Engineer: Our target is a Streptococcus sanguinis protein with a type VII secretion system EssD-like domain. The site is a stretch of strands and neighbouring loops, and the binder is an antibody Fv, numbered sequentially along each chain.

Target: MDGKVPKPNVVYEAGEHRYLYRTDEVGRIDRAYAEDLQLKLHEDRLRHNSNTLDKEIGDHAGHIFGDLFGGSPELDNLVSQAKDVNLKEYRRIERDWADALKSDPPKKVEVDIKINYEGSSMRPSSFEVNYKIDGEPKSEIIKNINK

Starting design: VH: EVQLVESGGGLVQPGGSLRLSCAASGFTLSVRPMNWVRQAPGKGLEWVGEIFNNWPTDTTHYAESVKGRFTISRDDSKNSLYLQMNSLKTEDTAVYYCARLRVIAEDPGALLYYLDPWGQGTTVTVSS VL: DIVMTQTPLSLSVTPGQPASISCKSSQSLLNIDGNPTVNWVLQKPGQSPQRLIYEESNRLSGVPDRFSGSGSGTDFTLKISRVEAEDVGVYYCMQLFNGITFGQGTKLEIK

This is the structural model for those sequences.
């Protein structure tokens, strides 16, 4: 990692379950992929780095793959995210994943997230969240807007 | 188990063409940077090229010794990597390996790079 | 292109004795993010290359504690504190700073 941001033009693994991330030519995370999403191995919630770039007033440092799924608490897994996106829209999708993984028997969850940006901003403009639960595809687009 | 298996090697005359295959199992090949590395008889390892997923397309890079003659591609439906070798020269005689690049984020600002796994190799002999 | 130069090209070592392999790059590999992008590959007799993975601190599992690495911007060293029979093979340094290039290899043999 290059200080506060990931290195440009790299595909890297991070977090407890080695999920995949890609960066663009300016070091912005523009794709994240979990072939086999899993629940975290650690018991306590990890503190995370709140210093994501280009935050707007009211933004959170939002996990791309949440702590519940063993996502890293470092900038390699964090972006500036509107409060309502973090707490509501994104959280709802994470709940779907968690419910599937906690099923008996557990369902397989595959997640492919495209993260879009405008101009030279390091703050995402939207998230295209594509996932499969036991092979059944779902797709959602979340705009990263404070309201 | 994570594996790579190369195939398609053989005897070919100078100026000929040959296509090598590398089948992956235990991981999704299309989302990972993949590499070809060769080893001439009695010689060391030489990097041949890479394919990097730069969605929506791929970016490829090649060693100067093969640029313009070799092409790396993949078929996502077969989870396979290919090396198309054209205008072959006797200097291209080697065992050809495919290898997966892993990049692991450790501590802030630290990335670990390594090739794992490697395939068993496939032999290409370019001889008149 | 970055050239990696290994010395020595051949080593013959009495079992239990230390070994050291040097690798020198044609340009500094440190100035991107402060981390060297050099690793080592081992090719045992009759086998495919395999990772011999460590960073400067040698923390990765599956690599015996007797292997350690060190380096600066252009000079890198792999040390084996006590050579064992399973350590025979050819060791390659590999840079991943800009593309990938390998050193010439160092053949390690047991006396």
């Amino acid at each position: 990692m290059d200080g506060k941001v990931p290195k440009p033009n790299v595909v890297y693994e991070a977090g407890e379950h080695r999920y995949l991330y890609r960066t663009d030519e300016v070091g912005r995370i523009d794709r994240a992929y979990a072939e086999d999403l899993q629940l975290k191995l650690h018991e306590d919630r990890l503190r995370h780095n709140s210093n994501t770039l280009d935050k707007e007033i009211g933004d959170h440092a939002g996990h791309i793959f949440g702590d519940l799924f063993g996502g890293s608490p470092e900038l390699d897994n964090l972006v500036s995210q509107a409060k309502d996106v973090n707490l509501k829209e994104y959280r709802r999708i994470e709940r779907d994943w968690a419910d599937a993984l906690k099923s008996d028997p557990p369902k397989k969850v595959e997640v492919d997230i495209k993260i879009n940006y405008e101009g030279s901003s390091m703050r995402p403009s939207s998230f295209e969240v594509n996932y499969k639960i036991d092979g059944e595809p779902k797709s959602e687009i979340i705009k990263n807007i404070n309201k | 188990e994570v594996q790579l298996v190369e195939s398609g090697g053989g005897l070919v005359q100078p100026g000929g063409s040959l296509r090598l295959s590398c089948a992956a199992s235990g991981f999704t090949l299309s989302v990972r940077p993949m590499n070809w590395v060769r080893q001439a008889p009695g010689k060391g390892l030489e990097w041949v090229g890479e394919i990097f997923n730069n969605w929506p397309t791929d970016t490829t890079h090649y060693a100067e010794s093969v640029k313009g003659r070799f092409t790396i591609s993949r078929d996502d439906s077969k989870n396979s990597l290919y090396l198309q070798m054209n205008s072959l020269k006797t200097e291209d005689t080697a065992v050809y390996y495919c290898a997966r690049l892993r990049v692991i984020a450790e501590d802030p600002g630290a990335l670990l790079y390594y090739l794992d796994p490697w395939g068993q190799g496939t032999t290409v002999t370019v001889s008149s | 292109d970055i050239v990696m130069t290994q010395t020595p090209l051949s080593l013959s070592v009495t079992p239990g004795q230390p070994a050291s392999i040097s690798c020198k790059s044609s340009q500094s590999l440190l100035n991107i993010d402060g981390n060297p992008t050099v690793n080592w590959v081992l090719q045992k007799p009759g086998q495919s290359p395999q990772r011999l993975i460590y960073e400067e601190s040698n923390r990765l599992s599956g690599v015996p504690d007797r292997f350690s690495g060190s380096g600066s911007g252009t000079d890198f060293t792999l040390k084996i504190s006590r050579v064992e029979a399973e350590d025979v093979g050819v060791y390659y340094c590999m840079q991943l700073f800009n593309g990938i290039t390998f050193g010439q290899g160092t053949k390690l043999e047991i006396k």

Analyst: None of these binders has been made or assayed, so every structure and outcome is a computed prediction.

Engineer: Is VH V31L+R32S+A110N good or bad for binding?

Analyst: Bad, by prediction, so the start remains the working design. In CDR-H1, VH R32 forms a salt bridge with target E13 and rests against target L20, and serine does neither. That loss probably outweighs VH L31 reaching target E35 as well as L20 and Y33. VH position 110 makes no lasting contact either way.

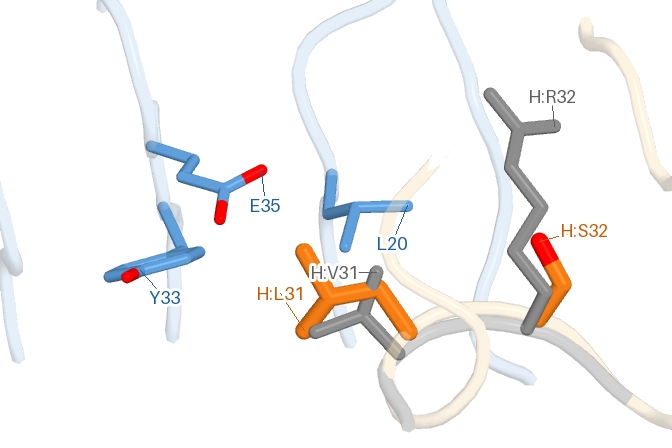
VH V31L+R32S near target L20, Y33 and E35, with the old binder laid onto the new pose, old side chains gray, new ones orange and target residues blue. In every panel, a dashed line is a polar contact in that particular model; the description keeps to bonds found in a majority of the models.

Engineer: If the working design acquires VH F52Y+I104K+G109Y, which way does binding move?

Analyst: Sharply downward, the prediction says. Beforehand, VH F52 meets target N9, VH I104 lies against target E13 and R18, and VH G109 grazes target M1. The candidate cannot be placed reliably, so no new contacts explain the drop.

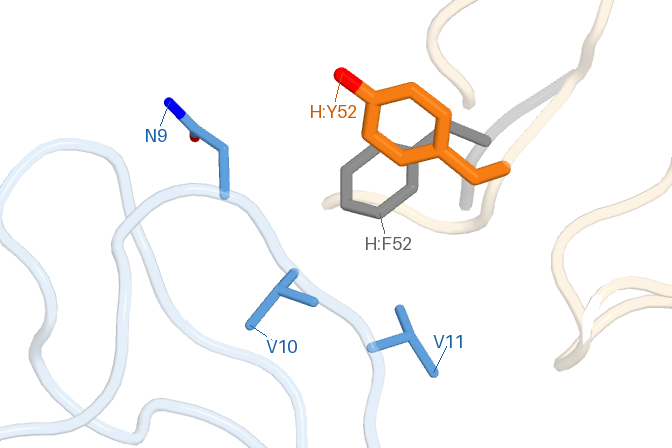
VH F52Y laid onto the earlier pose, beside target N9, V10 and V11.

Engineer: Which binds more strongly, the working design or VH R32N+R102K + VL I32V?

Analyst: The working design, by a wide computed margin, and the candidate's placement is uncertain. VH R32 and R102 both form salt bridges with target E13, while VL I32 has no stable contact. Asparagine lacks the charge, and lysine may not reproduce arginine's hydrogen bonds.

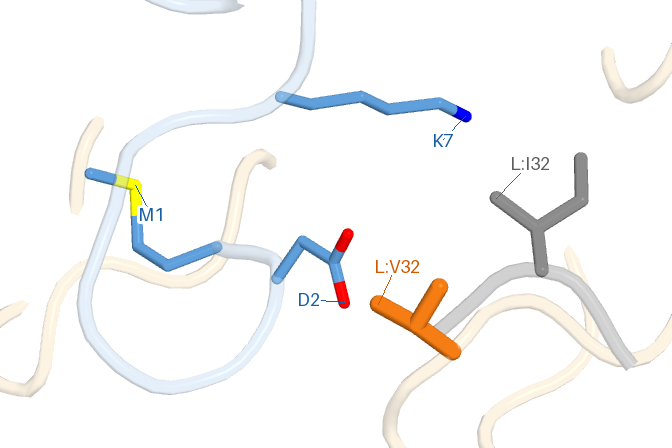
VL I32V laid onto the earlier pose, with target M1, D2 and K7.

Engineer: Does VH S30R+V31L+A105M help or hurt?

Analyst: It is predicted to help, and it becomes the working design. VH S30 has no steady partner, whereas arginine lies against target Y33 and forms salt bridges with target E110 and D112, despite the like charge of target R31 nearby. VH L31 shifts from target L20 and Y33 to R31. In CDR-H3, VH M105 keeps the backbone hydrogen bond to target E13 and the contact with D76, and its longer side chain adds target Y12 and A14. No substitution can take the credit alone.

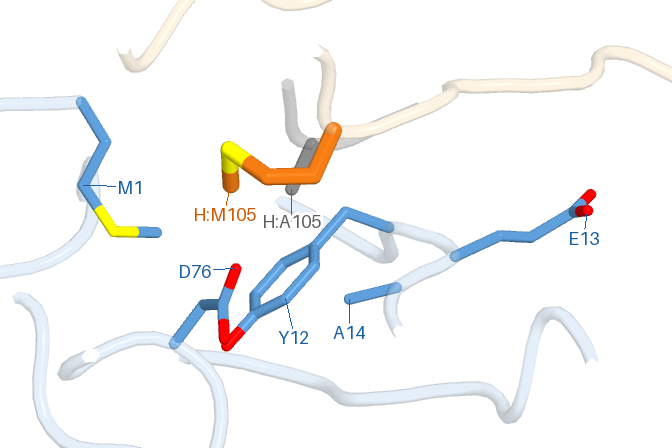
VH A105M among target Y12, E13, A14 and D76.

Engineer: Suppose we add VH N54V+R102I+M105F. Where does binding go?

Analyst: Far down in the model. VH I102 still touches target E13 but cannot form the salt bridge. VH F105 reaches target P6 but loses target A14 and the backbone bond to E13. VH V54 settles against target N9, while VH F52 loses target N9, V10 and V11. New contacts elsewhere apparently cannot make up for these losses along the strand.

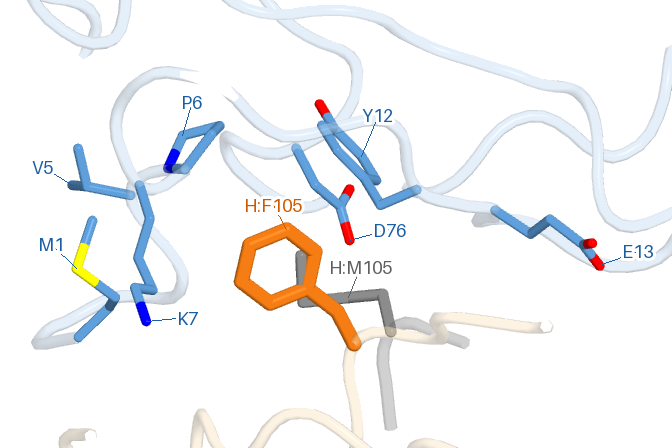
VH M105F with target P6, Y12, E13 and D76.

Engineer: How does VH N53S+R102Y+M105E rank against the working design?

Analyst: Its predicted binding is much weaker, and it sits differently. The old bonds from VH N53 to target R22 and from VH R102 and M105 to target E13 disappear. Instead, VH S53 grazes target R47, VH Y102 hydrogen-bonds to target E43, and VH E105 pairs with target R45. Losing the original anchors may cause the move.

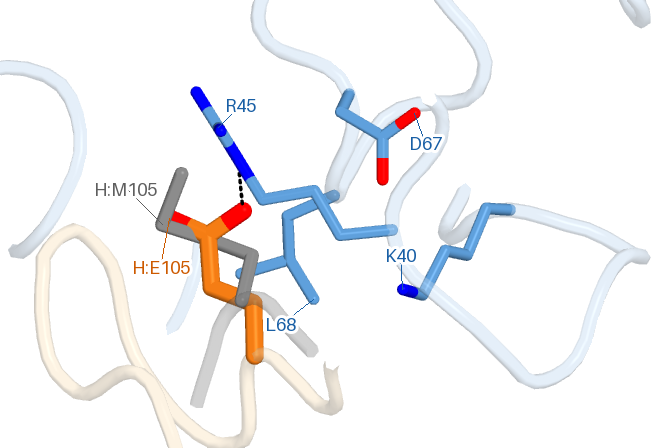
VH M105E near target R45 and D67, with the old binder laid onto the new pose.

Engineer: Good or bad: VH T28L+F52M+N54D?

Analyst: Very bad, as modelled, with no dependable placement. In the working design, VH T28 contacts target Y33 and E35, VH F52 covers target N9, V10 and V11, and VH N54 is peripheral. Flexible methionine may replace that flat ring poorly, though the other substitutions could contribute.

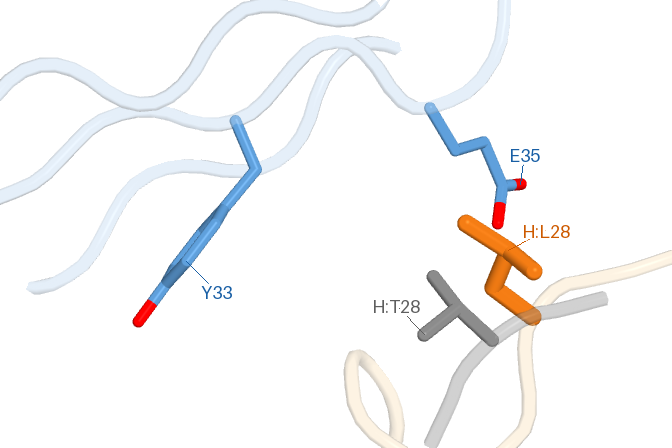
VH T28L beside target Y33 and E35.

Engineer: With VL N31D+D33N+G99L, which direction would binding take?

Analyst: It is expected to stay flat, so the working design is unchanged. VL position 33 trades contact with target K7 for a hydrogen bond to the backbone of target V5. VL position 31 still only brushes target K7, and VL position 99 stays unengaged. This rim seems tolerant.

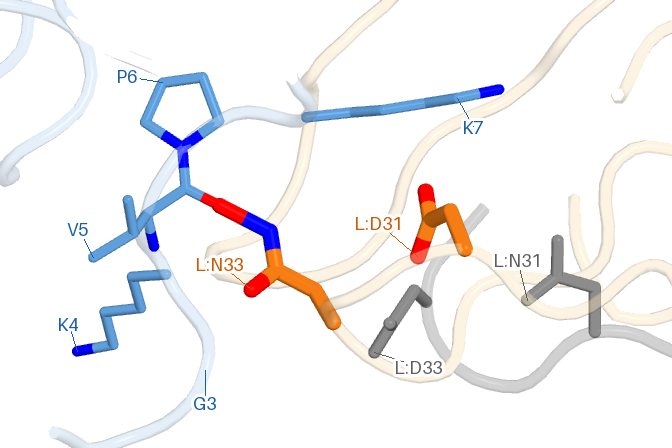
VL N31D+D33N alongside target G3 through K7.

Engineer: Which is stronger, VH R30M+N54S+M105E or the working design?

Analyst: Neither, as they look equivalent in the prediction, and we keep the working design. VH M30 loses the salt bridges but retains target Y33, and it removes a positive charge near target R31. VH E105 keeps the backbone bond to target E13, although it gives up target Y12 and A14 and sits beside the acidic D76. VH S54 remains marginal, and VH P108 gains target E74. The lost contacts may be dispensable or compensated.

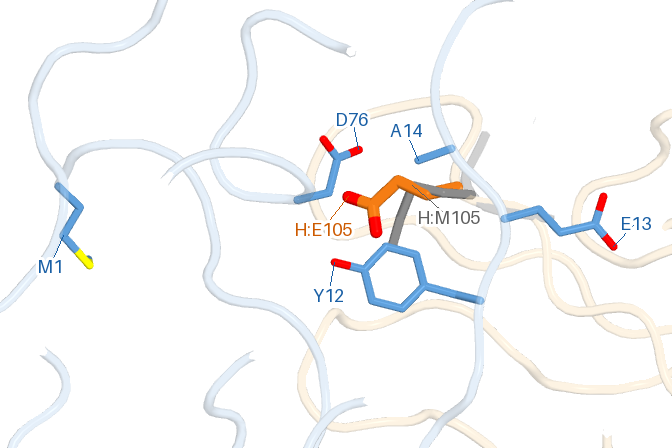
VH M105E with target Y12, E13, A14 and D76.

Engineer: Is VH R30L+V103Y+I104W good or bad for binding?

Analyst: Very bad, according to the prediction, and no trustworthy pose emerges. Leucine cannot form the salt bridges of VH R30, but neither can the tolerated methionine. I suspect CDR-H3, where VH V103 bonds backbone to backbone with target E13 and VH I104 lies against it. Two large aromatics could crowd that pairing.

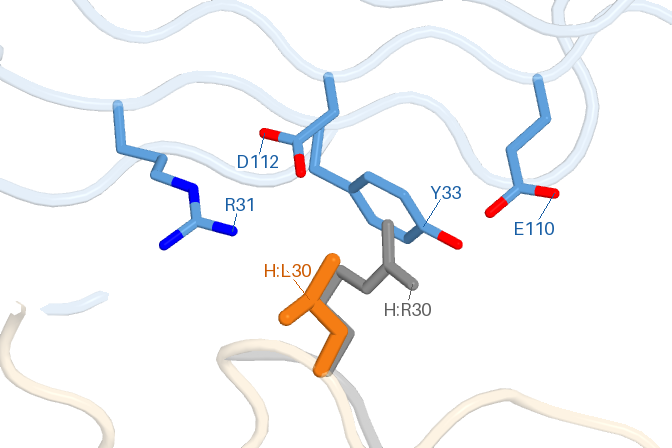
VH R30L near target R31, Y33, E110 and D112.

Engineer: If VH R32H+N53S+R102N goes in, how does binding move?

Analyst: Steeply downward in the computation, leaving the pose unresolved. Both arginines that pair with target E13 are replaced by shorter, largely neutral residues, a plausible cause. The hydrogen bond from VH N53 to target R22 is also at risk.

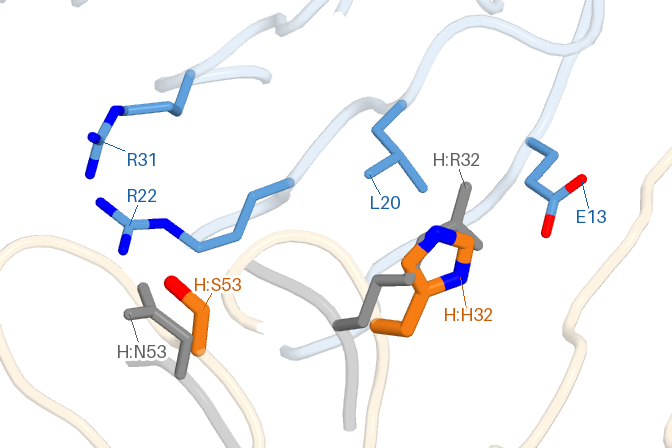
VH R32H+N53S laid onto the earlier pose, with target E13, L20, R22 and R31.

Engineer: Rank VH L29F+F52L+M105E against the working design.

Analyst: The working design is predicted to be far stronger, and the candidate has no reliable placement. VH M105E is tolerated in an earlier combination, which points toward the other two. Leucine removes the VH F52 ring from target N9, V10 and V11. VH L29 has no steady target contact, but a bulkier residue might reshape its loop.

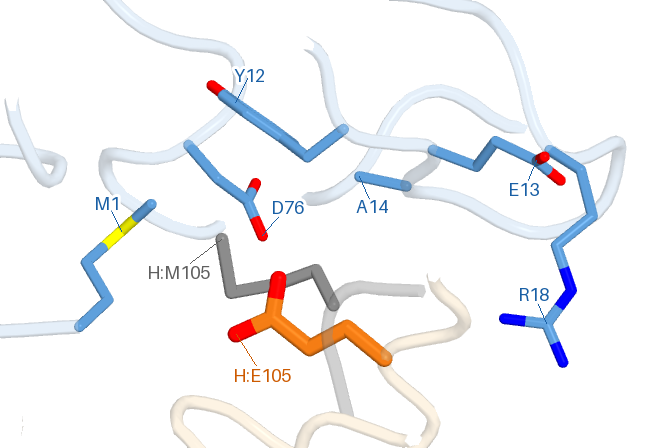
VH M105E laid onto the earlier pose, near target Y12, E13, A14 and D76.

Engineer: Does VH I104V+Y114F + VL P36T help or hurt?

Analyst: It helps predicted binding, and this candidate becomes the working design. The smaller VH V104 keeps target E13 and releases target R18, while VH V103 gains contact with target V10. The loop may seat better against the strand. Neither of the other positions engages the target before or after, so the contacts leave their roles unexplained.

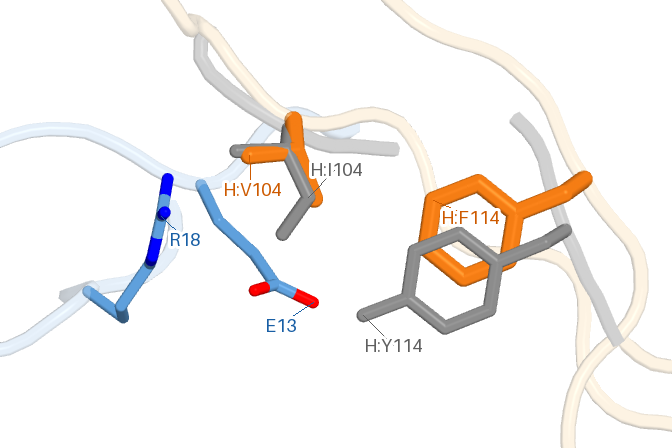
VH I104V+Y114F with target E13 and R18.

Engineer: Where would VH R32H+F52L+M105E take binding?

Analyst: Far lower, the model suggests, with no credible pose. The substitutions remove the VH arginine paired with target E13, the VH ring over target N9 to V11, and the VH methionine against target Y12 and A14. The first two are the likelier causes.

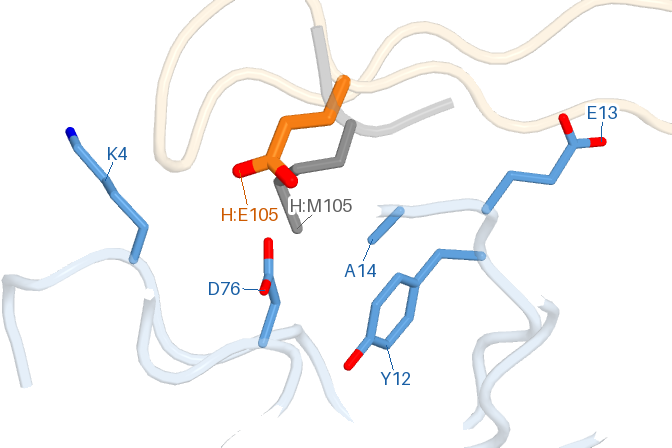
VH M105E laid onto the earlier pose, beside target K4, Y12, E13, A14 and D76.

Engineer: Which binds more strongly, the working design or VH R30S+N53S+P108A?

Analyst: The working design, by prediction, so it stays. VH S30 loses target Y33, E110 and D112. VH S53 only skims target R22, where asparagine has a backbone hydrogen bond, and VH A108 loses target K4 and E74. Shrinking these side chains probably thins the interface in several places.

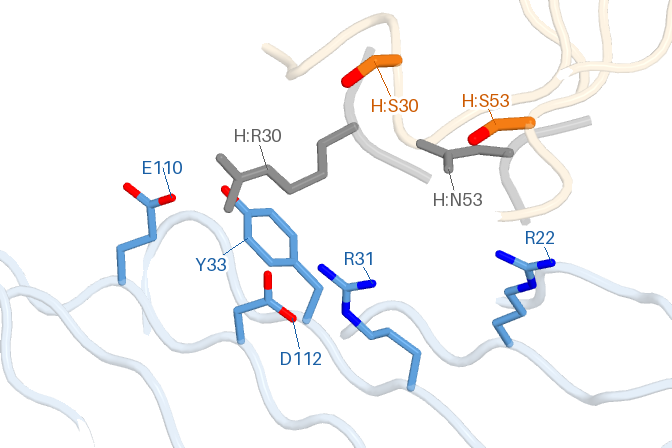
VH R30S+N53S with target R22, R31, Y33, E110 and D112.

Engineer: Which design is best overall?

Analyst: The one carrying VH S30R+V31L+I104V+A105M+Y114F + VL P36T. It is predicted to bind far better than the start, with a confidently modelled interface.

Final design: VH: EVQLVESGGGLVQPGGSLRLSCAASGFTLRLRPMNWVRQAPGKGLEWVGEIFNNWPTDTTHYAESVKGRFTISRDDSKNSLYLQMNSLKTEDTAVYYCARLRVVMEDPGALLYFLDPWGQGTTVTVSS VL: DIVMTQTPLSLSVTPGQPASISCKSSQSLLNIDGNTTVNWVLQKPGQSPQRLIYEESNRLSGVPDRFSGSGSGTDFTLKISRVEAEDVGVYYCMQLFNGITFGQGTKLEIK

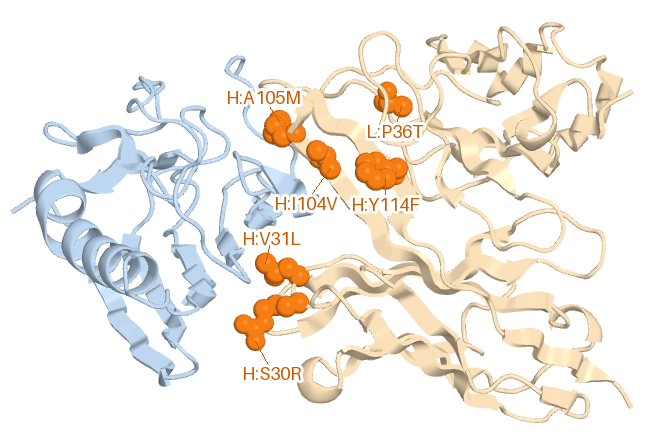
The final complex, with the target pale blue, the binder pale orange and side chains that differ from the start as orange spheres.

Engineer: What does this target want from a binder?

Analyst: The predictions favor a grip centred on target E13, with salt bridges from arginines at VH 32 and 102 and backbone bonds from VH 103 and 105. They favor compact valines at VH 103 and 104, phenylalanine at VH 52 over target N9 to V11, and asparagine at VH 53 beside target R22. Long side chains seem to suit VH 30, where arginine or methionine reaches target Y33, and VH 105, where methionine fits and glutamate can be tolerated.

They argue against replacing VH R32, R102 or F52, putting bulky aromatics at VH 103 to 105, or trimming VH 30, 53 and 108 together. Because the substitutions come in groups, each preference at a single position remains an inference.